Q: The target is a nucleoid-associated protein from Bacteroidota.

Target sequence: MFGDLMGKLKEAQKQMEQIKGRLNNIYVNAESTDKDIKVTINGNRVVRDIVIDKALLINGNTEELQNKLVHTINKAIEQANKLNESEMQGAAKSMLPGFPGL

Starting minibinder: SEEEEEEEEAQRALIIVFLLRNFPGAFSEERVEAFAEYVARVYRRLRRAGSPYAGDARAFAREFLRLVPEDSPAARTLRRALAED

Predicted complex (target, then binder):
Amino acid sequence: MFGDLMGKLKEAQKQMEQIKGRLNNIYVNAESTDKDIKVTINGNRVVRDIVIDKALLINGNTEELQNKLVHTINKAIEQANKLNESEMQGAAKSMLPGFPGL
Amino acid sequence: SEEEEEEEEAQRALIIVFLLRNFPGAFSEERVEAFAEYVARVYRRLRRAGSPYAGDARAFAREFLRLVPEDSPAARTLRRALAED
Repeated sequence: MFGDLMGKLKEAQKQMEQIKGRLNNIYVNAESTDKDIKVTINGNRVVRDIVIDKALLINGNTEELQNKLVHTINKAIEQANKLNESEMQGAAKSMLPGFPGL
Repeated sequence: SEEEEEEEEAQRALIIVFLLRNFPGAFSEERVEAFAEYVARVYRRLRRAGSPYAGDARAFAREFLRLVPEDSPAARTLRRALAED
């Protein structure tokens, strides 16, 4: 019992560390509707880059820019969450043998 | 055996709590809710069966509740199961 439980916990920890490492290197992009903002984010929800079209800086106002950034960043987070969940779903079966349907 | 299956269910609940404690923020809100639903189901099943592991499952559900935002769907799921005591 104790040895078997400790082995299961150690394996679960190892798998989580491996997943975290993989997610650091997987990236997705989100764009604003007009494609004048692009946000690049990884599977651990670390933003790596934001590209803003110069025309938006010249012809837009501060409120427009801020609103588009908030929206685009939240889209990027949603995409990162999907990427993260895809990895976690596969790993849940391995970390929790016999775990039904999740 | 039936007791061995009950033990395995309690162990899975423990592993879930262990992962939440040691990797905060690693799981999406949706995944945490799914874990909460499973732990709640295990507790209910073991309690109804009079399992020797029902007390362990209850403790795991209570610890899970401490690890999530008070206002979250996971917290509501766990509180609902624990209130049936």

A: Nothing here rests on measured binding; every structure and effect is a prediction.

Q: The first trial swaps L14K+S28R into the binder. Is it predicted to bind worse than the starting design, our reference?

A: Yes, far worse. In the reference, L14 on the binder's first helix rests against target L5, and S28, in the following loop, hydrogen-bonds to target E85. The variant has no reliable placement on the target. A charged lysine may suit the greasy L5 poorly, but the two swaps cannot be judged separately. Neither is kept.

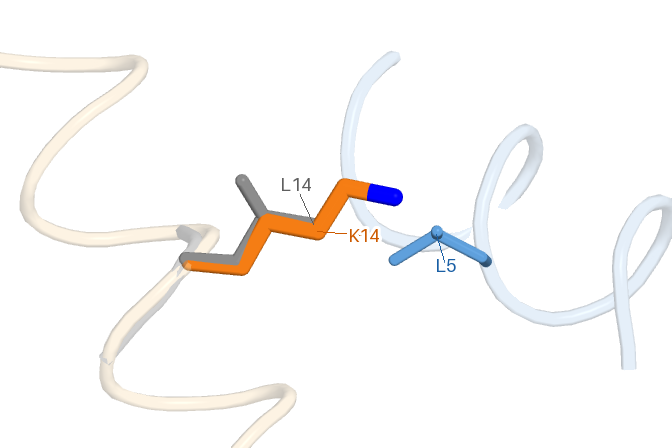
L14K beside target L5, with the variant laid onto the earlier pose, the old side chain gray, the new one orange and the target blue. Each close-up shows one of several predicted models, with close polar atoms joined by dashes; only those that persist from model to model count as bonds in the text.

Q: I only have budget for variants predicted to improve binding. Does F60I qualify?

A: It qualifies; predicted binding goes up. F60, on the binder's third helix, has no lasting contact with the target, whereas isoleucine meets target F2. The pose shifts: binder A10 reaches target L5 and binder F18 reaches target A12, while the hydrogen bond from binder S28 disappears. The smaller hydrophobic side chain may let the target's N-terminus settle closer. This becomes the reference.

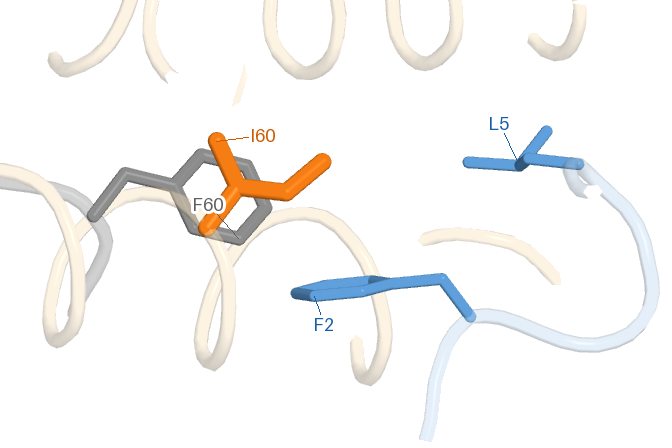
F60I with target F2 and L5.

Q: In which direction is Q11R expected to shift affinity?

A: Downward; affinity likely drops. Q11, on the first helix, lies against target L5 and K8, but arginine touches only K8. Losing L5 and setting a positive charge beside a lysine probably outweigh new contacts elsewhere, such as binder Y53 with target M1. Q11 stays.

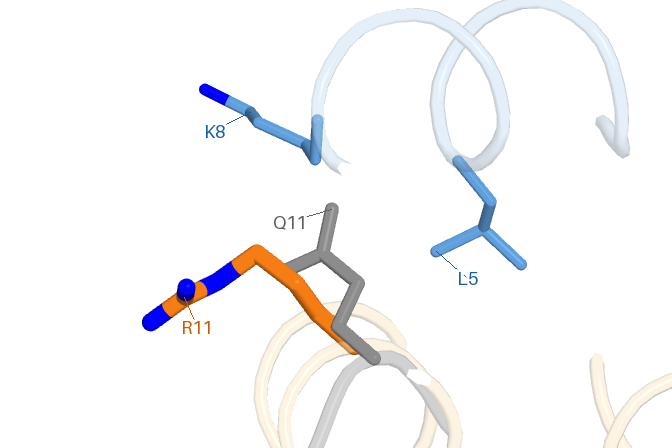
Q11R with target L5 and K8.

Q: Up, down or flat: what does F23M+F35D do to predicted binding?

A: Down, sharply. The binder's loop residue F23 touches target M16 and M88; in a shifted pose, methionine meets E85, M88 and L102. On the second helix, F35 covers target L96 and F99, and aspartate loses both. Binder R12 also gives up its hydrogen bond to the backbone of target P97. A charge facing that hydrophobic patch is the likelier culprit, though it is not tested alone. The reference stands.

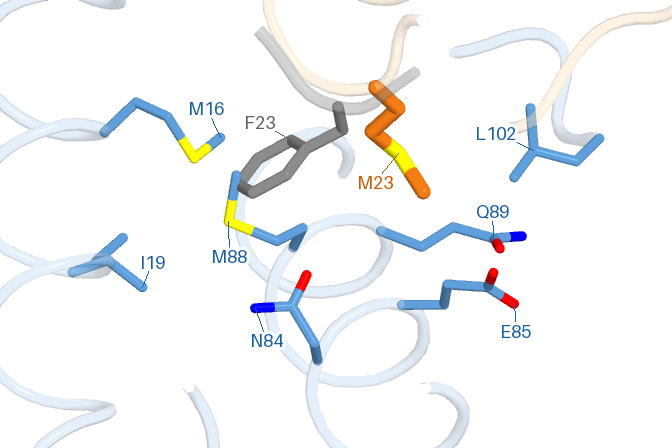
F23M with target residues including M16, E85, M88 and L102.

Q: By your best estimate, does Y53A strengthen, weaken or preserve binding?

A: It weakens it, by this prediction. Y53, on the third helix, leans on target L5, and alanine makes no steady contact. A methyl group is presumably too short to stand in for the ring. Y53 is retained.

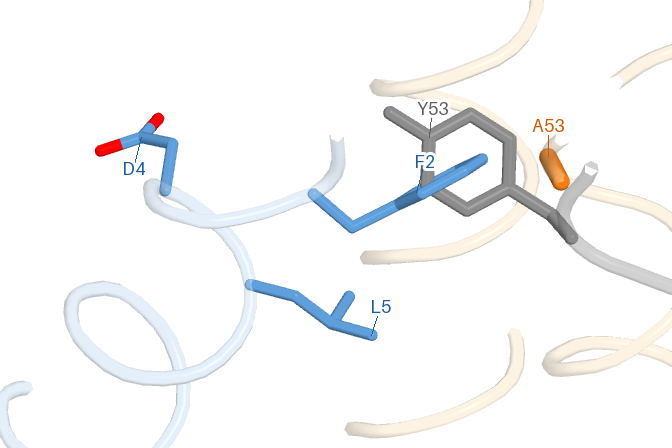
Y53A with target F2, D4 and L5.

Q: Tell me plainly whether E7L+I15S is predicted to help or harm binding.

A: It harms it. Both sit on the first helix. E7 only grazes target D4 and L5, and leucine makes fuller contact. However, I15 lies among target K8, M95 and L96, and serine loses K8, while binder I16 slips off target F99. A small polar residue in this largely nonpolar spot may cost more than the leucine adds. Both swaps are dropped.

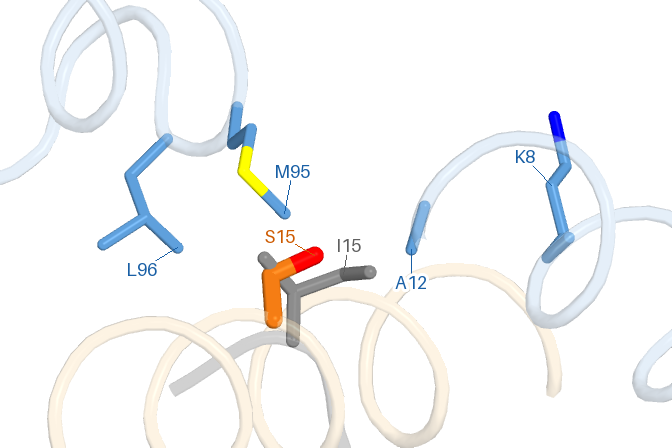
I15S with target K8, A12, M95 and L96.

Q: Is F18R expected to bind worse than the reference?

A: No, they're comparable. F18 stretches from the first helix across target L9, A12, Q13 and M16, and arginine keeps only M16. New contacts may compensate: binder L19 reaches target M16, and binder N22 and F23 engage target K20. With no clear gain, F18 stays.

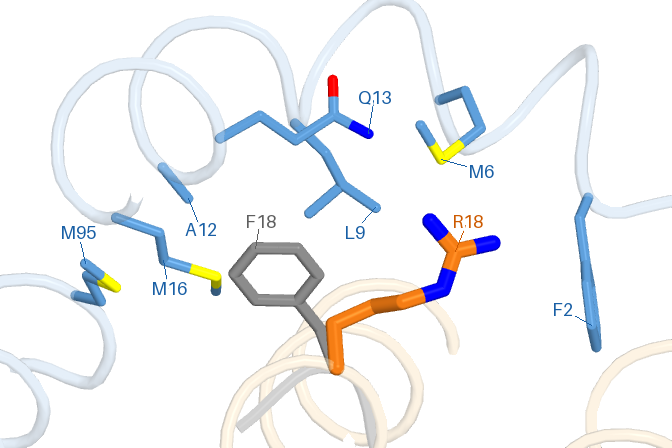
F18R with target residues including L9, A12, Q13 and M16.

Q: Does F23E+I60L earn a place in a budget reserved for predicted improvements?

A: It doesn't; predicted binding falls steeply. In the reference, binder F23 contacts target M16 and M88, and binder I60 contacts target F2. The variant yields no trustworthy pose. Glutamate may be unwelcome between methionines, or leucine may fit F2 poorly; this trial cannot tell which. Neither goes forward.

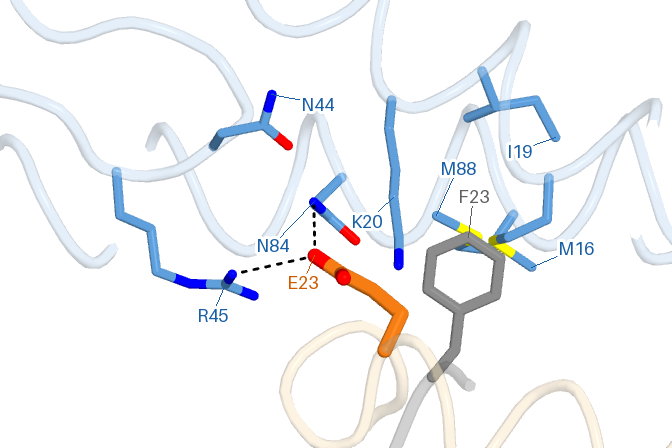
F23E with target residues including M16, K20 and M88.

Q: Predict which way Q11E+A26I moves affinity.

A: Upward; affinity likely rises. Glutamate preserves the contacts of binder Q11 with target L5 and K8, and its negative charge plausibly suits the lysine, consistent with arginine's poorer showing. In the binder's loop, A26 touches target M88; the larger isoleucine adds Q89, with a backbone hydrogen bond to it as well. Either swap could supply the gain, and both enter the new reference.

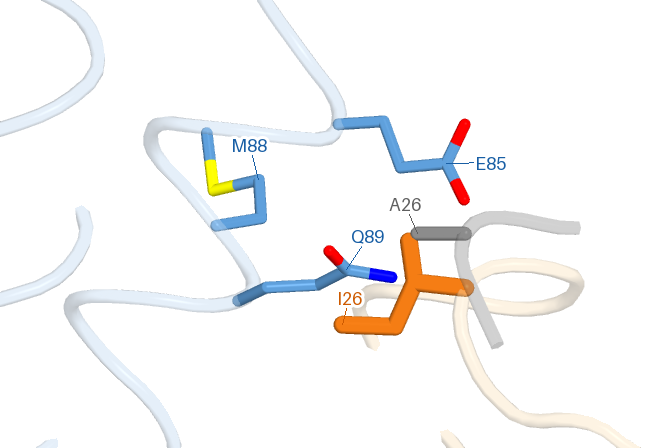
A26I with target E85, M88 and Q89.

Q: Is predicted binding up, down or flat with I16D+F18W?

A: Down, by a wide margin. On the reference's first helix, I16 faces target L96 and F99, while F18 spans target L9, A12, Q13 and M16. No dependable pose emerges for the variant. Burying an aspartate is usually costly, and tryptophan could also be too bulky. The reference is unchanged.

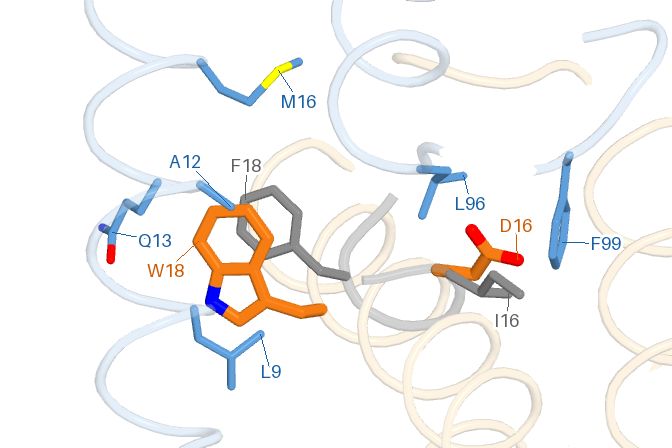
F18W and I16D with target L9, A12, Q13, M16, L96 and F99.

Q: Would you estimate that F23A+R31T strengthens, weakens or preserves binding?

A: It strengthens it, as modelled. Alanine gives up the contacts of binder F23 with target M16 and M88. R31, on the second helix, touches target G101 and L102 and hydrogen-bonds to the G101 backbone, whereas threonine merely brushes L102. Meanwhile, binder L19 gains target M95 and binder F27 gains target L102. Trimming the large side chains may let these neighbors seat better, though neither swap can claim the credit alone. The pair joins the reference.

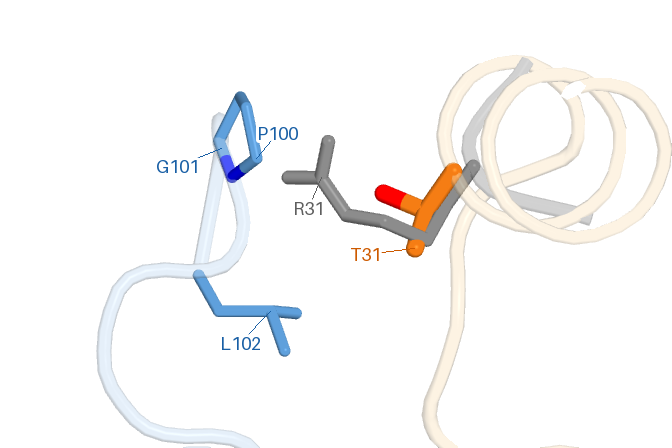
R31T with target P100, G101 and L102.

Q: Plainly, should I expect F18Q to help or harm binding?

A: Expect harm. Binder F18 now reaches target L9, A12, Q13, M16 and M95, and glutamine holds only L9. A salt bridge forms between binder E11 and target K8, but binder L19 loses target M95. Arginine also shed contacts here and fared comparably in an earlier reference, so the ring is not indispensable; glutamine apparently gains too little in return. F18 remains.

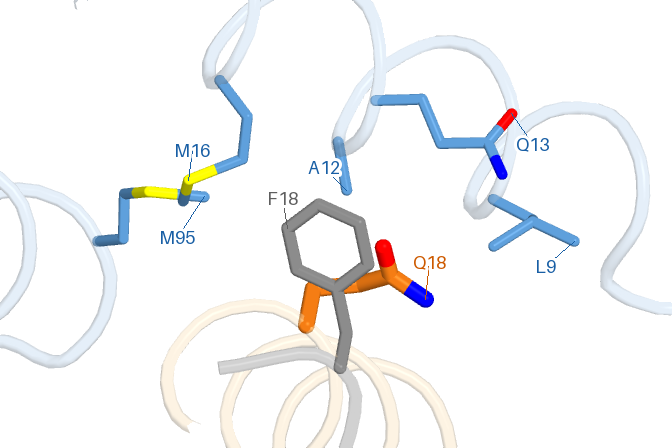
F18Q with target L9, A12, Q13, M16 and M95.

Q: Is F27Y+F35Y a worse binder than the reference in the predictions?

A: Yes, much worse. Binder F27, in the loop, touches target A92 and L102, and tyrosine loses A92. At binder position 35, tyrosine keeps target F99 and hydrogen-bonds to the P100 backbone, but loses L96 and L102. The hydrogen bonds from binder R12 and I26 vanish too. One or both added hydroxyls may disturb a snug nonpolar fit. Both phenylalanines stay.

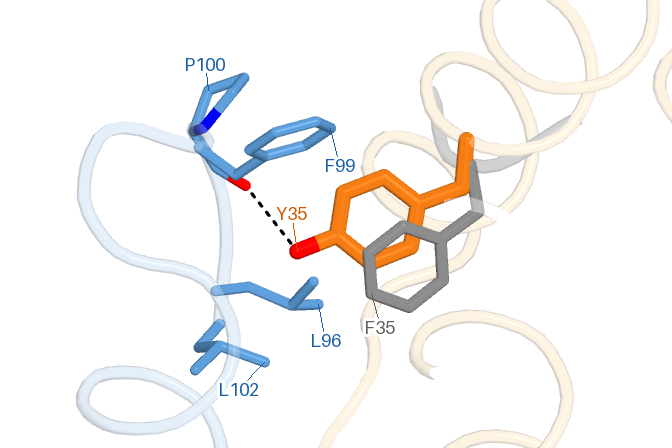
F35Y with target L96, F99, P100 and L102.

Q: With my budget limited to predicted gains, does E30R+F35M qualify?

A: It doesn't; predicted binding is flat. Position 30, on the binder's second helix, makes no steady target contact with either charge. Methionine at 35 keeps target F99 but loses L96 and L102, and binder I26 leaves target E85. A flexible hydrophobic chain seems tolerable in place of the ring, at least in this pairing. The reference holds.

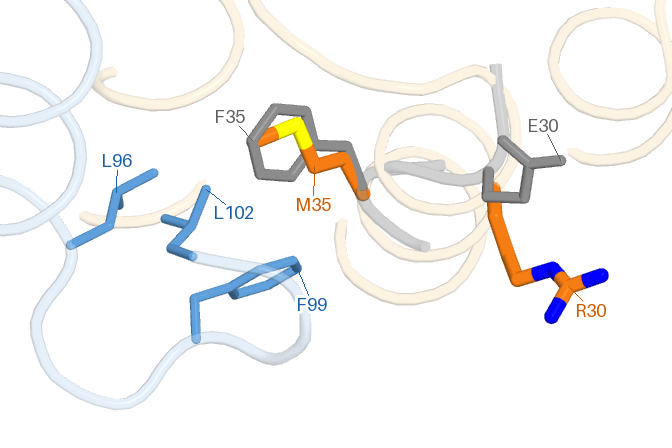
F35M and E30R with target L96, F99 and L102.

Q: Which direction do you predict for affinity with A34T+P69G?

A: Neither; affinity is likely unchanged. A34, on the second helix, skims target F99, and threonine touches it more fully. Binder position 69 lies in a loop with no steady target contact before or after. The extra packing may be too peripheral to matter, and neither swap is adopted.

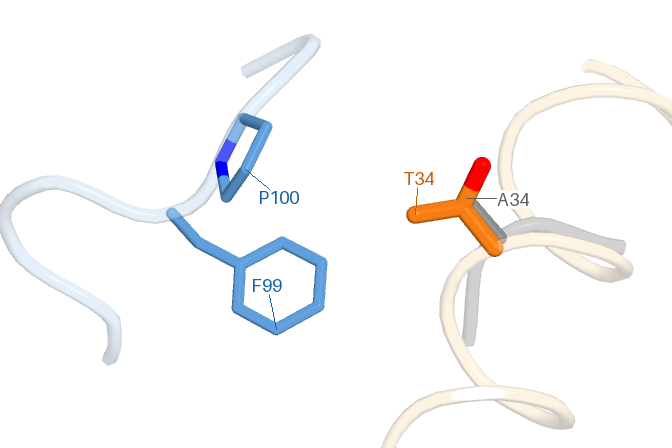
A34T with target F99 and P100.

Q: Up, down or flat for the predicted binding of L19A?

A: Down, drastically. L19, on the first helix, nestles against target A92, M95 and L96. With alanine there, the binder can no longer be placed with confidence. Since this swap comes alone, it points to the leucine as a hydrophobic anchor whose removal probably leaves a hollow. L19 is kept.

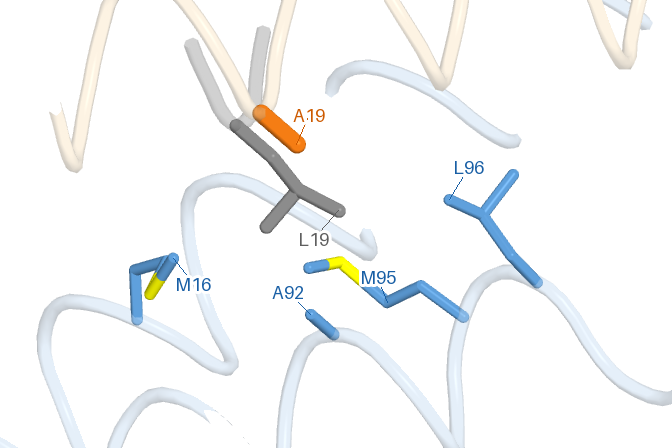
L19A with target M16, A92, M95 and L96.

Q: What is your estimate for T31V+F35I: stronger, weaker or preserved binding?

A: Far weaker, by this prediction. At binder position 31, a faint touch on target L102 becomes a faint touch on G101. Isoleucine at 35 retains only target F99, and binder R12 loses its hydrogen bond to target P97. Methionine lost the same contacts at 35 without a clear penalty, so those alone don't explain the drop. Isoleucine's stiffer, branched shape may matter, as may the valine. Neither is kept.

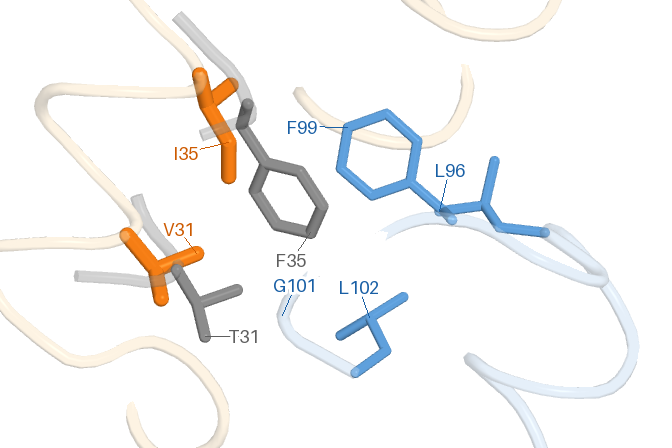
F35I and T31V with target L96, F99, G101 and L102.

Q: Which design comes out best overall?

A: The one carrying Q11E+F23A+A26I+R31T+F60I. It is predicted to bind far better than the start, with a confidently modelled interface.

Its sequence is: SEEEEEEEEAERALIIVFLLRNAPGIFSEETVEAFAEYVARVYRRLRRAGSPYAGDARAIAREFLRLVPEDSPAARTLRRALAED

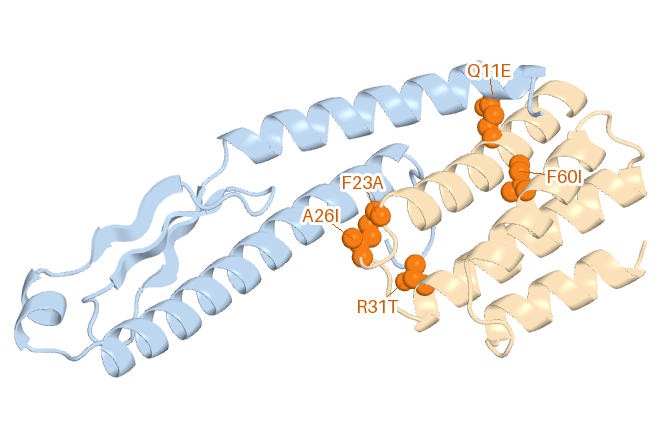
The whole final complex, with the target pale blue, the binder pale orange and the side chains that differ from the start as orange spheres.

Q: What does this target want from a binder?

A: The predictions favor a mostly hydrophobic face. At its center, binder L19, I15 and I16 gather around target L96, with L19 and I15 also meeting M95. Binder F18 spreads along the target helix from L9 to M16, and binder F27 and F35 cover the patch formed by target A92, L96, F99 and L102. At the target's N-terminus, they favor the binder's Y53 ring and L14 against L5, and isoleucine over phenylalanine at 60 against F2.

Around that core, the favored design has glutamate at 11 beside target K8, R12 bonded to the target's P97 backbone, isoleucine at 26 against target M88 and Q89, and small residues at 23 and 31. Support for the swaps at 11, 23, 26 and 31 comes from pairs.

The predictions most clearly disfavor alanine at binder positions 19 and 53, arginine at 11 and glutamine at 18. Paired trials also caution against charged or small polar residues at 14, 15, 16 and 35, and against tyrosine or isoleucine in place of F35.